Engineer: The binder covers a target surface formed by a helix, a neighboring strand and nearby loops. The target is an Activator of Hsp90 ATPase homologue 1/2-like C-terminal domain-containing protein from unclassified Chloroflexota.

Its sequence: MDARDVSTDPPGATQRWVRMERRLDASAERAFRAWTDPEELARWLPERIEGGLAVGARSVLVWAGARVWWDVLEVHPSNTFLFRRPWLPDESIMTTVRVSVHPVGYGSRVELEDGPFPIDTPAGLDAWAAAIAAWAEALTMLRAHLDSSVDVRPRR

The starting 75-residue minibinder: MSEEARAFLRSFLRAVQEGNLTEEQLERLRDVLKEYPLDDLREAVEETIEREGYEIDVEQIMELFEELKKHLARN

Structure prediction before any mutation:
């Protein structure tokens, strides 16, 4: 780039991420299963799921009046789950979500990162704000689900 | 800052915690952001999160407020 063709936008100034974490009483393995087992995911996040959550799957999470696809990118058992999803019906805002679980004492910590959101547009700024609220609710529901799930004893 | 604005911020943070923010609340947030400096807003946010035990990252909320204020200032 020569002196006559200088961009005034600083790098990264127009992108944001959602970052959240929660302490969980459940083990890392148990918390990770809540995200990656489709039947279990449907007990706390969507009302129903169509498809699986294996690497390369596209699954559709369904609520009354809404459908959201997730493209599963990576599944590292009891560690990291990575997927891509839209925030708007026209798919103009799509982000990558990383869910990580870590052992902490007898329990765990879940960490979520979602982005990038292009906040230099009204749609991107609104999507980022909506994602903050949506993931806060999701992590609250995750803890409630794990806390209310009486572990099935091995003697079935 | 006014008790009305404090009451609104409390309801806004509850809506963030519960995942039920409305467009009306986002519009009213704009008015509050225009009227008060970020330091006053931070104080109210920190107080509410601490009092209610919300698992909301103060820095993330303040970053949102800052970006919204900048957007409003650009005309």
């Amino acid at each position: 780039m020569d002196a006559r063709d200088v961009s005034t936008d600083p790098p990264g100034a127009t992108q944001r991420w959602v970052r959240m974490e929660r302490r969980l009483d459940a083990s890392a393995e148990r918390a990770f299963r809540a995200w990656t087992d489709p039947e279990e995911l449907a007990r706390w996040l969507p009302e129903r799921i169509e498809g699986g959550l294996a690497v390369g799957a596209r699954s559709v999470l369904v609520w009354a009046g809404a459908r959201v696809w997730w493209d599963v990118l990576e599944v590292h058992p009891s560690n990291t789950f990575l997927f891509r999803r839209p925030w708007l019906p026209d798919e103009s805002i799509m982000t990558t979500v990383r869910v990580s679980v870590h052992p902490v004492g007898y329990g765990s910590r879940v960490e979520l990162e979602d982005g990038p959101f292009p906040i230099d547009t009204p749609a991107g700024l609104d999507a980022w704000a909506a994602a903050i609220a949506a993931w806060a609710e999701a992590l609250t529901m995750l803890r409630a689900h794990l806390d209310s799930s009486v572990d099935v004893r091995p003697r079935r | 800052m006014s008790e009305e604005a404090r009451a609104f911020l409390r309801s806004f943070l509850r809506a963030v915690q519960e995942g039920n923010l409305t467009e009306e609340q986002l519009e009213r947030l704009r008015d509050v952001l225009k009227e008060y400096p970020l330091d006053d807003l931070r104080e109210a946010v920190e107080e509410t999160i601490e009092r209610e035990g919300y698992e909301i990252d103060v820095e993330q909320i303040m970053e949102l407020f800052e970006e919204l204020k900048k957007h409003l200032a650009r005309n």

Analyst: Every structure and outcome here is a computed prediction, not a measurement. Each mutant is built on and compared with the baseline, the best design so far.

Engineer: Binder Glu67, in helix 4, forms a salt bridge with target Arg16 and rests against Ile119 and Trp128. Would Glu67Phe help or hurt?

Analyst: It hurts predicted binding greatly, leaving no reliable placement on the target. Phenylalanine probably cannot make up for the lost charge pair.

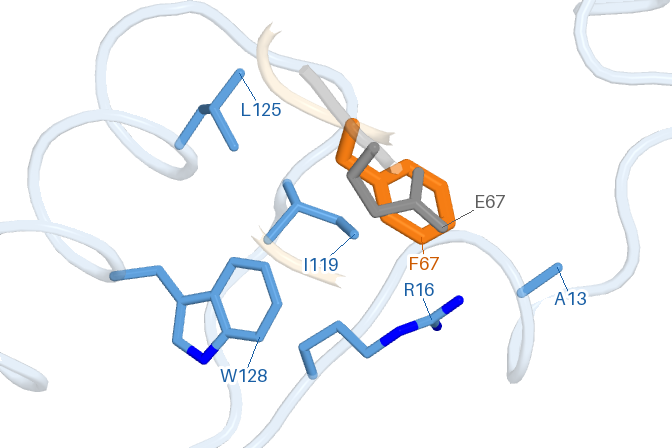
Glu67Phe, old side chain gray and new orange, with target Arg16, Ile119 and Trp128 in blue. These views use one predicted model apiece and draw its polar contacts as dashes; the text counts only contacts that most of the models share.

Engineer: Binder loop residue Glu55 forms salt bridges with target Arg22 and Arg143. Is Glu55Phe likely to be stickier?

Analyst: No, it is predicted to be less sticky. The backbone hydrogen bond to Arg22 survives, and the ring lies against target Arg22, Thr140 and Arg143, apparently too little to replace both bridges.

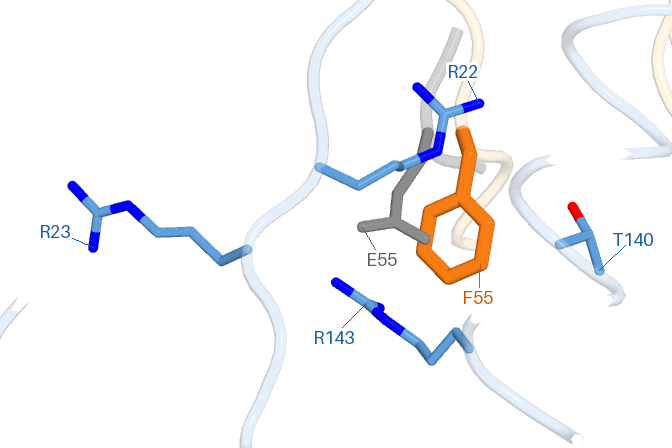
Glu55Phe with target Arg22, Thr140 and Arg143.

Engineer: Binder Glu18, in helix 1, grazes target Glu137, while Ala44, in helix 3, has no lasting contact. True or false: Glu18Asn/Ala44Val changes binding very little.

Analyst: False; predicted binding improves, and this becomes the baseline. Neither new residue holds a target contact. Removing a negative charge near Glu137 may ease repulsion, but neither change is tested alone.

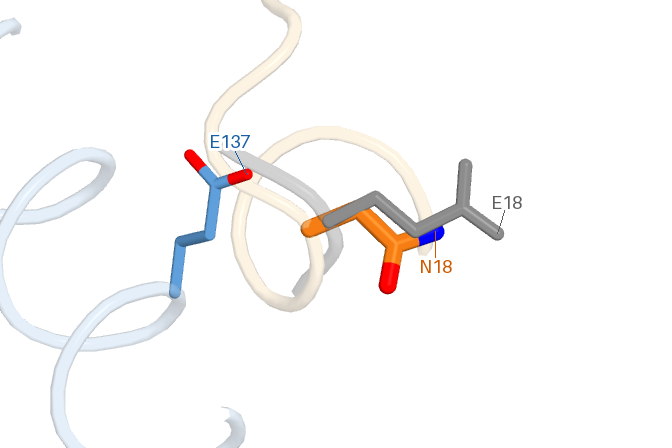
Glu18Asn with target Glu137.

Engineer: Binder Gln17, in helix 1, brushes target Arg22, Ala136 and Thr140, while Leu64, in helix 4, sits against target Trp128, Ala129 and Ile132. Does Gln17Asn/Leu64Phe bind less or more avidly?

Analyst: Less avidly, as modelled. Asn17 grazes Arg22 and Thr140, Phe64 keeps leucine's partners, and binder Gln60 shifts its packing from target Ile132 to Arg19. The ring may crowd this patch, though the shorter Asn17 could also matter.

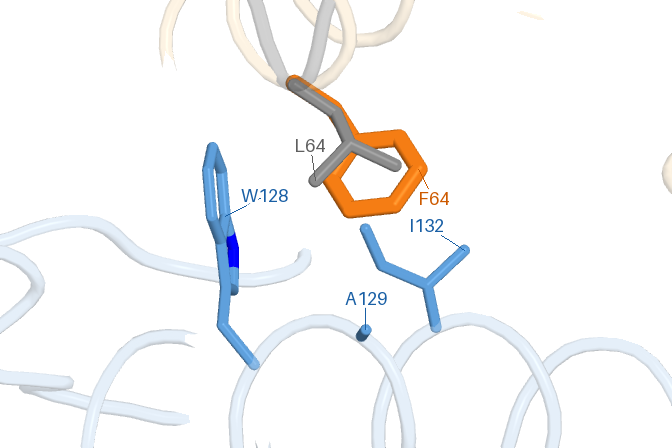
Leu64Phe with target Trp128, Ala129 and Ile132.

Engineer: Is binding gained or reduced with Glu55Asp/Glu67Leu, which replaces binder glutamates paired with target arginines?

Analyst: Sharply reduced, in the prediction, with no dependable bound arrangement. Aspartate shortens one side chain and leucine removes the other's charge, so either could break salt bridges.

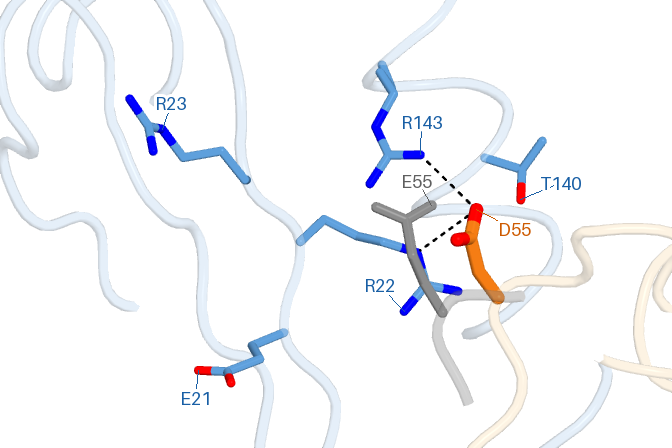
Glu55Asp with target Arg22 and Arg143.

Engineer: Binder Leu72, in helix 4, has no consistent target contact. Would Leu72Ala help or hurt?

Analyst: Neither, really: computed binding is similar, and the baseline stays. Alanine makes no lasting contact either, suggesting this position adds little to the interface.

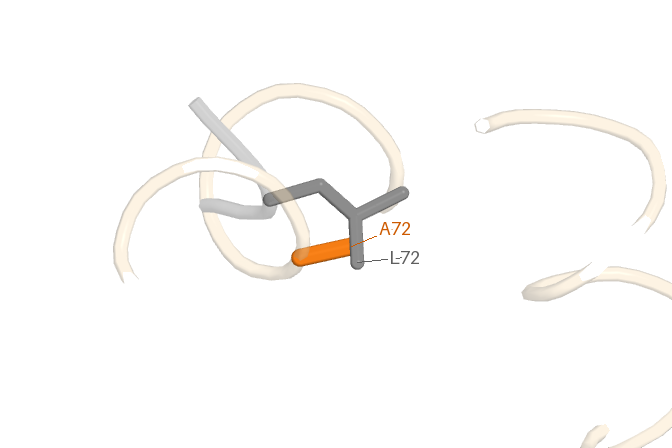
Leu72Ala, with no target residue near enough to draw.

Engineer: Binder loop residue Gly19 skims target Glu137, and Arg74, in helix 4, has no steady partner there. Is Gly19Val/Arg74Asn likely to be stickier?

Analyst: No, it is predicted to be far less sticky, and its placement is uncertain. The loop may need glycine's small size or flexibility, but the two effects cannot be separated.

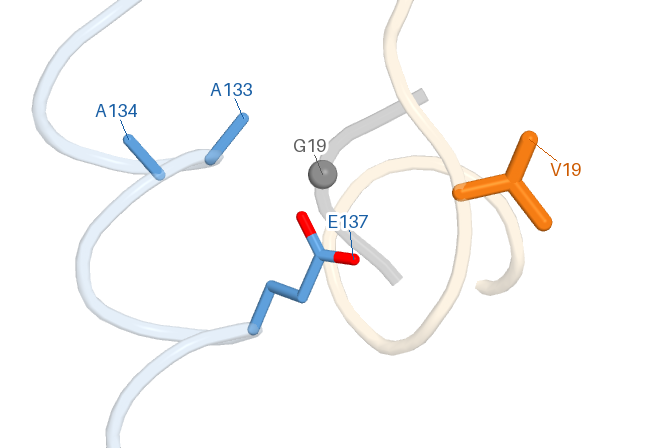
Gly19Val laid onto the baseline's pose, with target Ala133, Ala134 and Glu137.

Engineer: True or false: Glu67Pro, replacing a binder partner of target Arg16, changes binding very little.

Analyst: False; modelled binding deteriorates severely, with no convincing complex. Proline removes the charge and probably distorts helix 4.

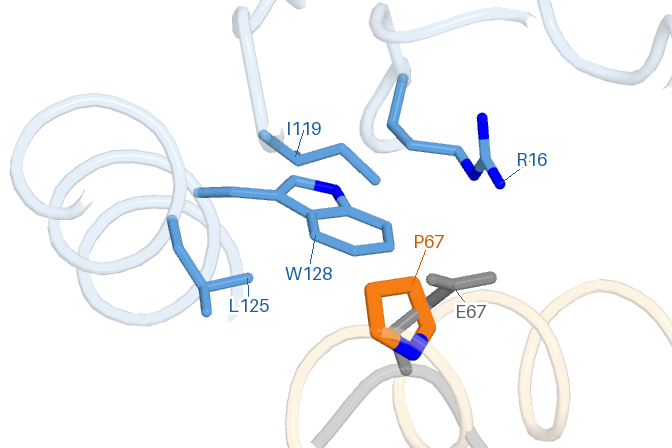
Glu67Pro with target Arg16, Ile119 and Trp128.

Engineer: Glu55Gln neutralizes the binder residue bridging target Arg22 and Arg143. Does it bind less or more avidly?

Analyst: Far less avidly, by prediction. Glutamine keeps the packing and backbone hydrogen bond with Arg22 and hydrogen bonds to Arg143, but both salt bridges vanish, suggesting charge matters. Phenylalanine's broader packing perhaps cushions the same loss.

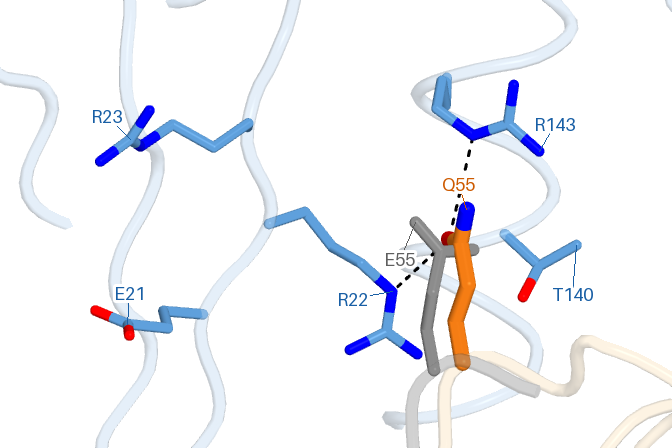
Glu55Gln with target Arg22 and Arg143.

Engineer: Binder Gln60, in helix 4, hydrogen bonds to target Arg19's backbone and touches Ile132. Is binding gained or reduced with Gln60Leu?

Analyst: Neither; it is predicted to be about unchanged, so the baseline stands. Leucine loses the hydrogen bond, but its nonpolar contact with Ile132 may compensate.

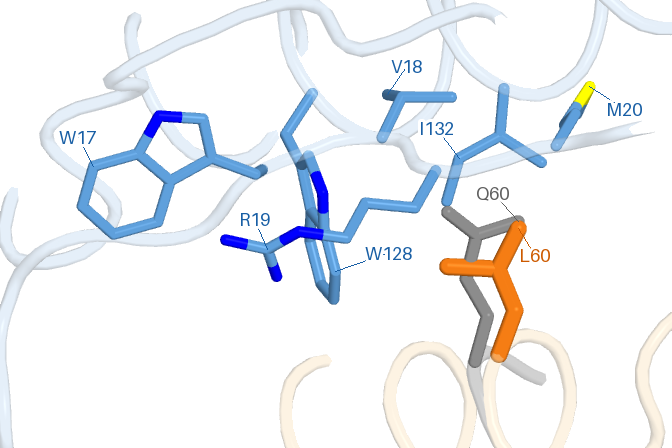
Gln60Leu with target Arg19 and Ile132.

Engineer: Would Ile56Leu/Gln60Glu help or hurt? It replaces that same glutamine and binder Ile56, a loop residue without regular target contact.

Analyst: It helps predicted binding greatly and becomes the baseline. Glu60 keeps glutamine's contacts, and Leu56 grazes target Ala136. Binder Val16, Leu21 and Leu26 gain packing against target Ala133, Ala129 and Asp126, respectively. The binder seems to seat more closely, though neither change can take sole credit.

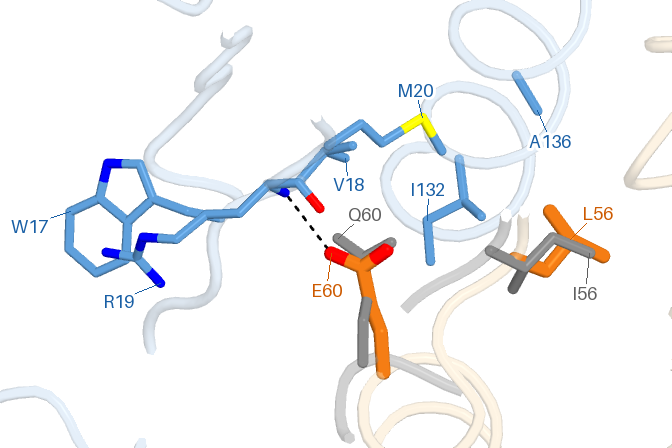
Ile56Leu/Gln60Glu with target Arg19, Ile132 and Ala136.

Engineer: Binder Val16, in helix 1, now rests on target Ala133. Is Val16Ile likely to be stickier?

Analyst: No, much less sticky in the model. Isoleucine reaches target Ile132 as well as Ala133, so the contacts alone don't explain it. The extra methyl group may strain a close fit.

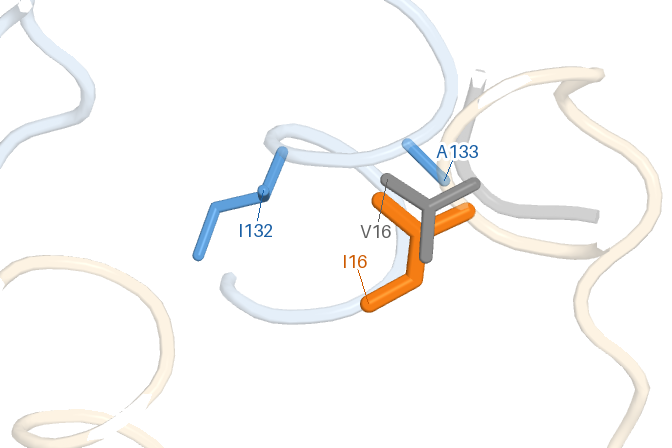
Val16Ile with target Ile132 and Ala133.

Engineer: Binder Glu67 still meets target Arg16, Ile119 and Trp128. True or false: Glu67Asp changes binding very little.

Analyst: False; computed binding deteriorates steeply, and no trustworthy placement emerges. Aspartate keeps the charge but is one carbon shorter, so reach probably matters too.

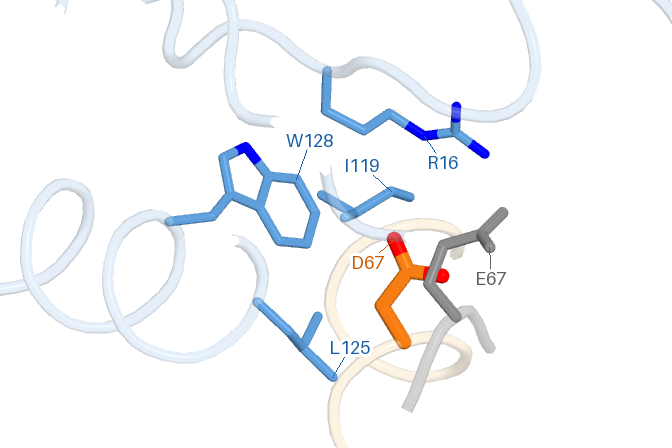
Glu67Asp with target Arg16, Ile119 and Trp128.

Engineer: Binder loop residue Leu21 covers target Ala129 and Ala133. Does Leu21Tyr bind less or more avidly?

Analyst: Much less avidly, according to the prediction. Tyrosine keeps only Ala133, and binder Leu26 loses target Asp126 and Ala129. Binder Lys70 also leaves the like-charged target Arg16, so the bulky ring may shift the whole binder.

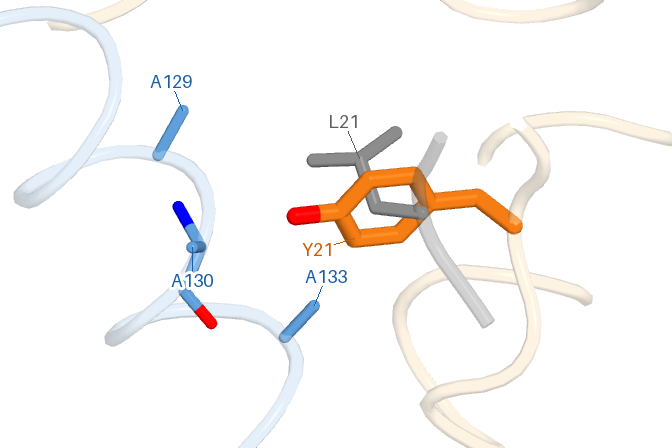
Leu21Tyr with target Ala129, Ala130 and Ala133.

Engineer: Binder Ala15, in helix 1, just reaches target Ala133. Is binding gained or reduced with Ala15Met?

Analyst: Predicted binding is greatly reduced. Methionine finds no stable target contact, and binder Leu26 again loses both partners. The longer side chain may disturb how the binder's helices sit.

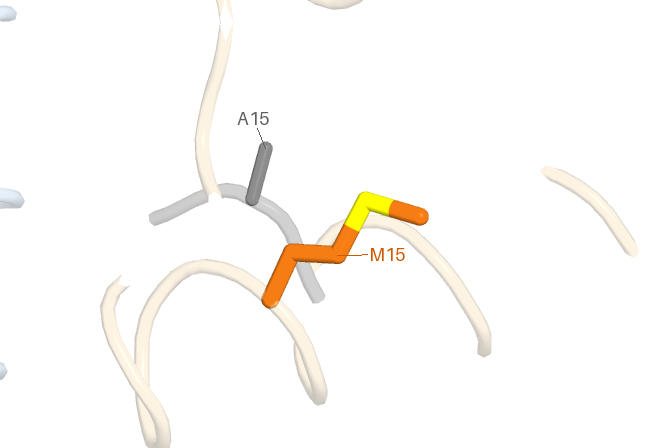
Ala15Met, with no target residue close enough to show.

Engineer: Binder Leu68, in helix 4, leans on target Leu125. Would Leu68Tyr help or hurt?

Analyst: It helps modelled binding and becomes the baseline. Tyrosine keeps Leu125, adds target Ala129 and hydrogen bonds to Asp126, although binder Leu26 loses Ala129. A ring tipped with a hydroxyl plausibly suits this nonpolar patch with its acidic edge.

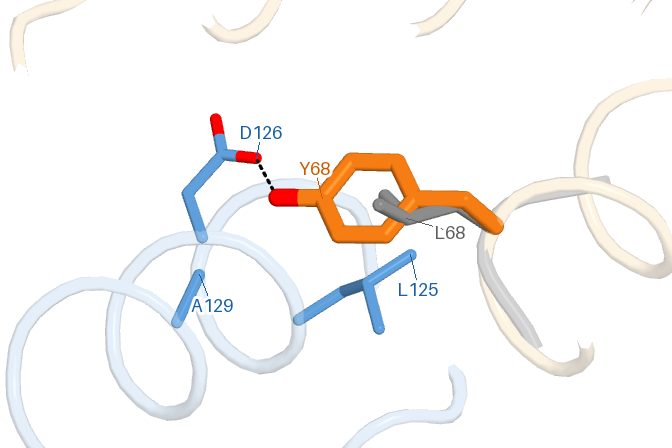
Leu68Tyr with target Leu125, Asp126 and Ala129.

Engineer: Binder Leu26, in helix 2, touches target Asp126. Binder His71, in helix 4, hydrogen bonds to target Ile119's backbone and nestles against Asp120, Thr121, Pro122 and Leu125. Is Leu26Arg/His71Lys likely to be stickier?

Analyst: No, it is expected to be far less sticky. Arg26 holds no target contact, and Lys71 merely grazes Leu125. Binder Leu21 loses target Ala133, and binder Glu67 loses target Trp128. Lysine may fit the target loop less well than a flat ring, but either change could be responsible.

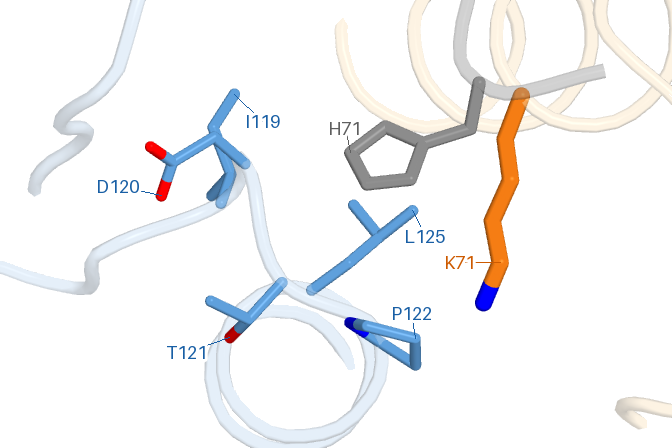
His71Lys with target Ile119, Asp120, Thr121, Pro122 and Leu125.

Engineer: Which design is best overall?

Analyst: The one carrying Glu18Asn/Ala44Val/Ile56Leu/Gln60Glu/Leu68Tyr, predicted to bind far better than the start, with a confidently modelled interface.

Its sequence: MSEEARAFLRSFLRAVQNGNLTEEQLERLRDVLKEYPLDDLREVVEETIEREGYELDVEEIMELFEEYKKHLARN

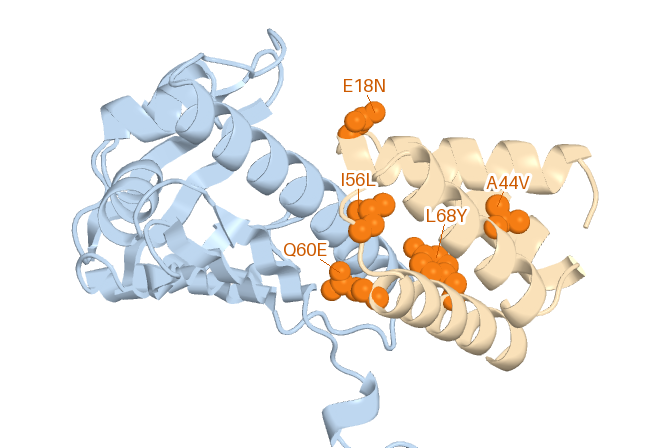
The whole final complex, target pale blue and binder pale orange, with side chains that differ from the start as orange spheres.

Engineer: What does this target want from a binder?

Analyst: The predictions favor glutamates at binder positions 55 and 67, the first facing target Arg22 and Arg143, the second Arg16. Along the target helix, they favor aliphatic binder residues Val16, Leu21 and Leu64, plus Tyr68 reaching target Asp126. In the best design, binder His71 lies against the target loop, while binder Arg30 and Glu63 form salt bridges with target Asp126 and Arg16. Binder Asn18 with Val44, and Leu56 with Glu60, are supported only as pairs.

The predictions argue against neutralizing binder Glu55, shortening or neutralizing Glu67, and adding bulk at positions 15, 16 or 21. Replacing binder Gly19, Leu64 or His71 also looks risky, though that evidence comes only from paired changes.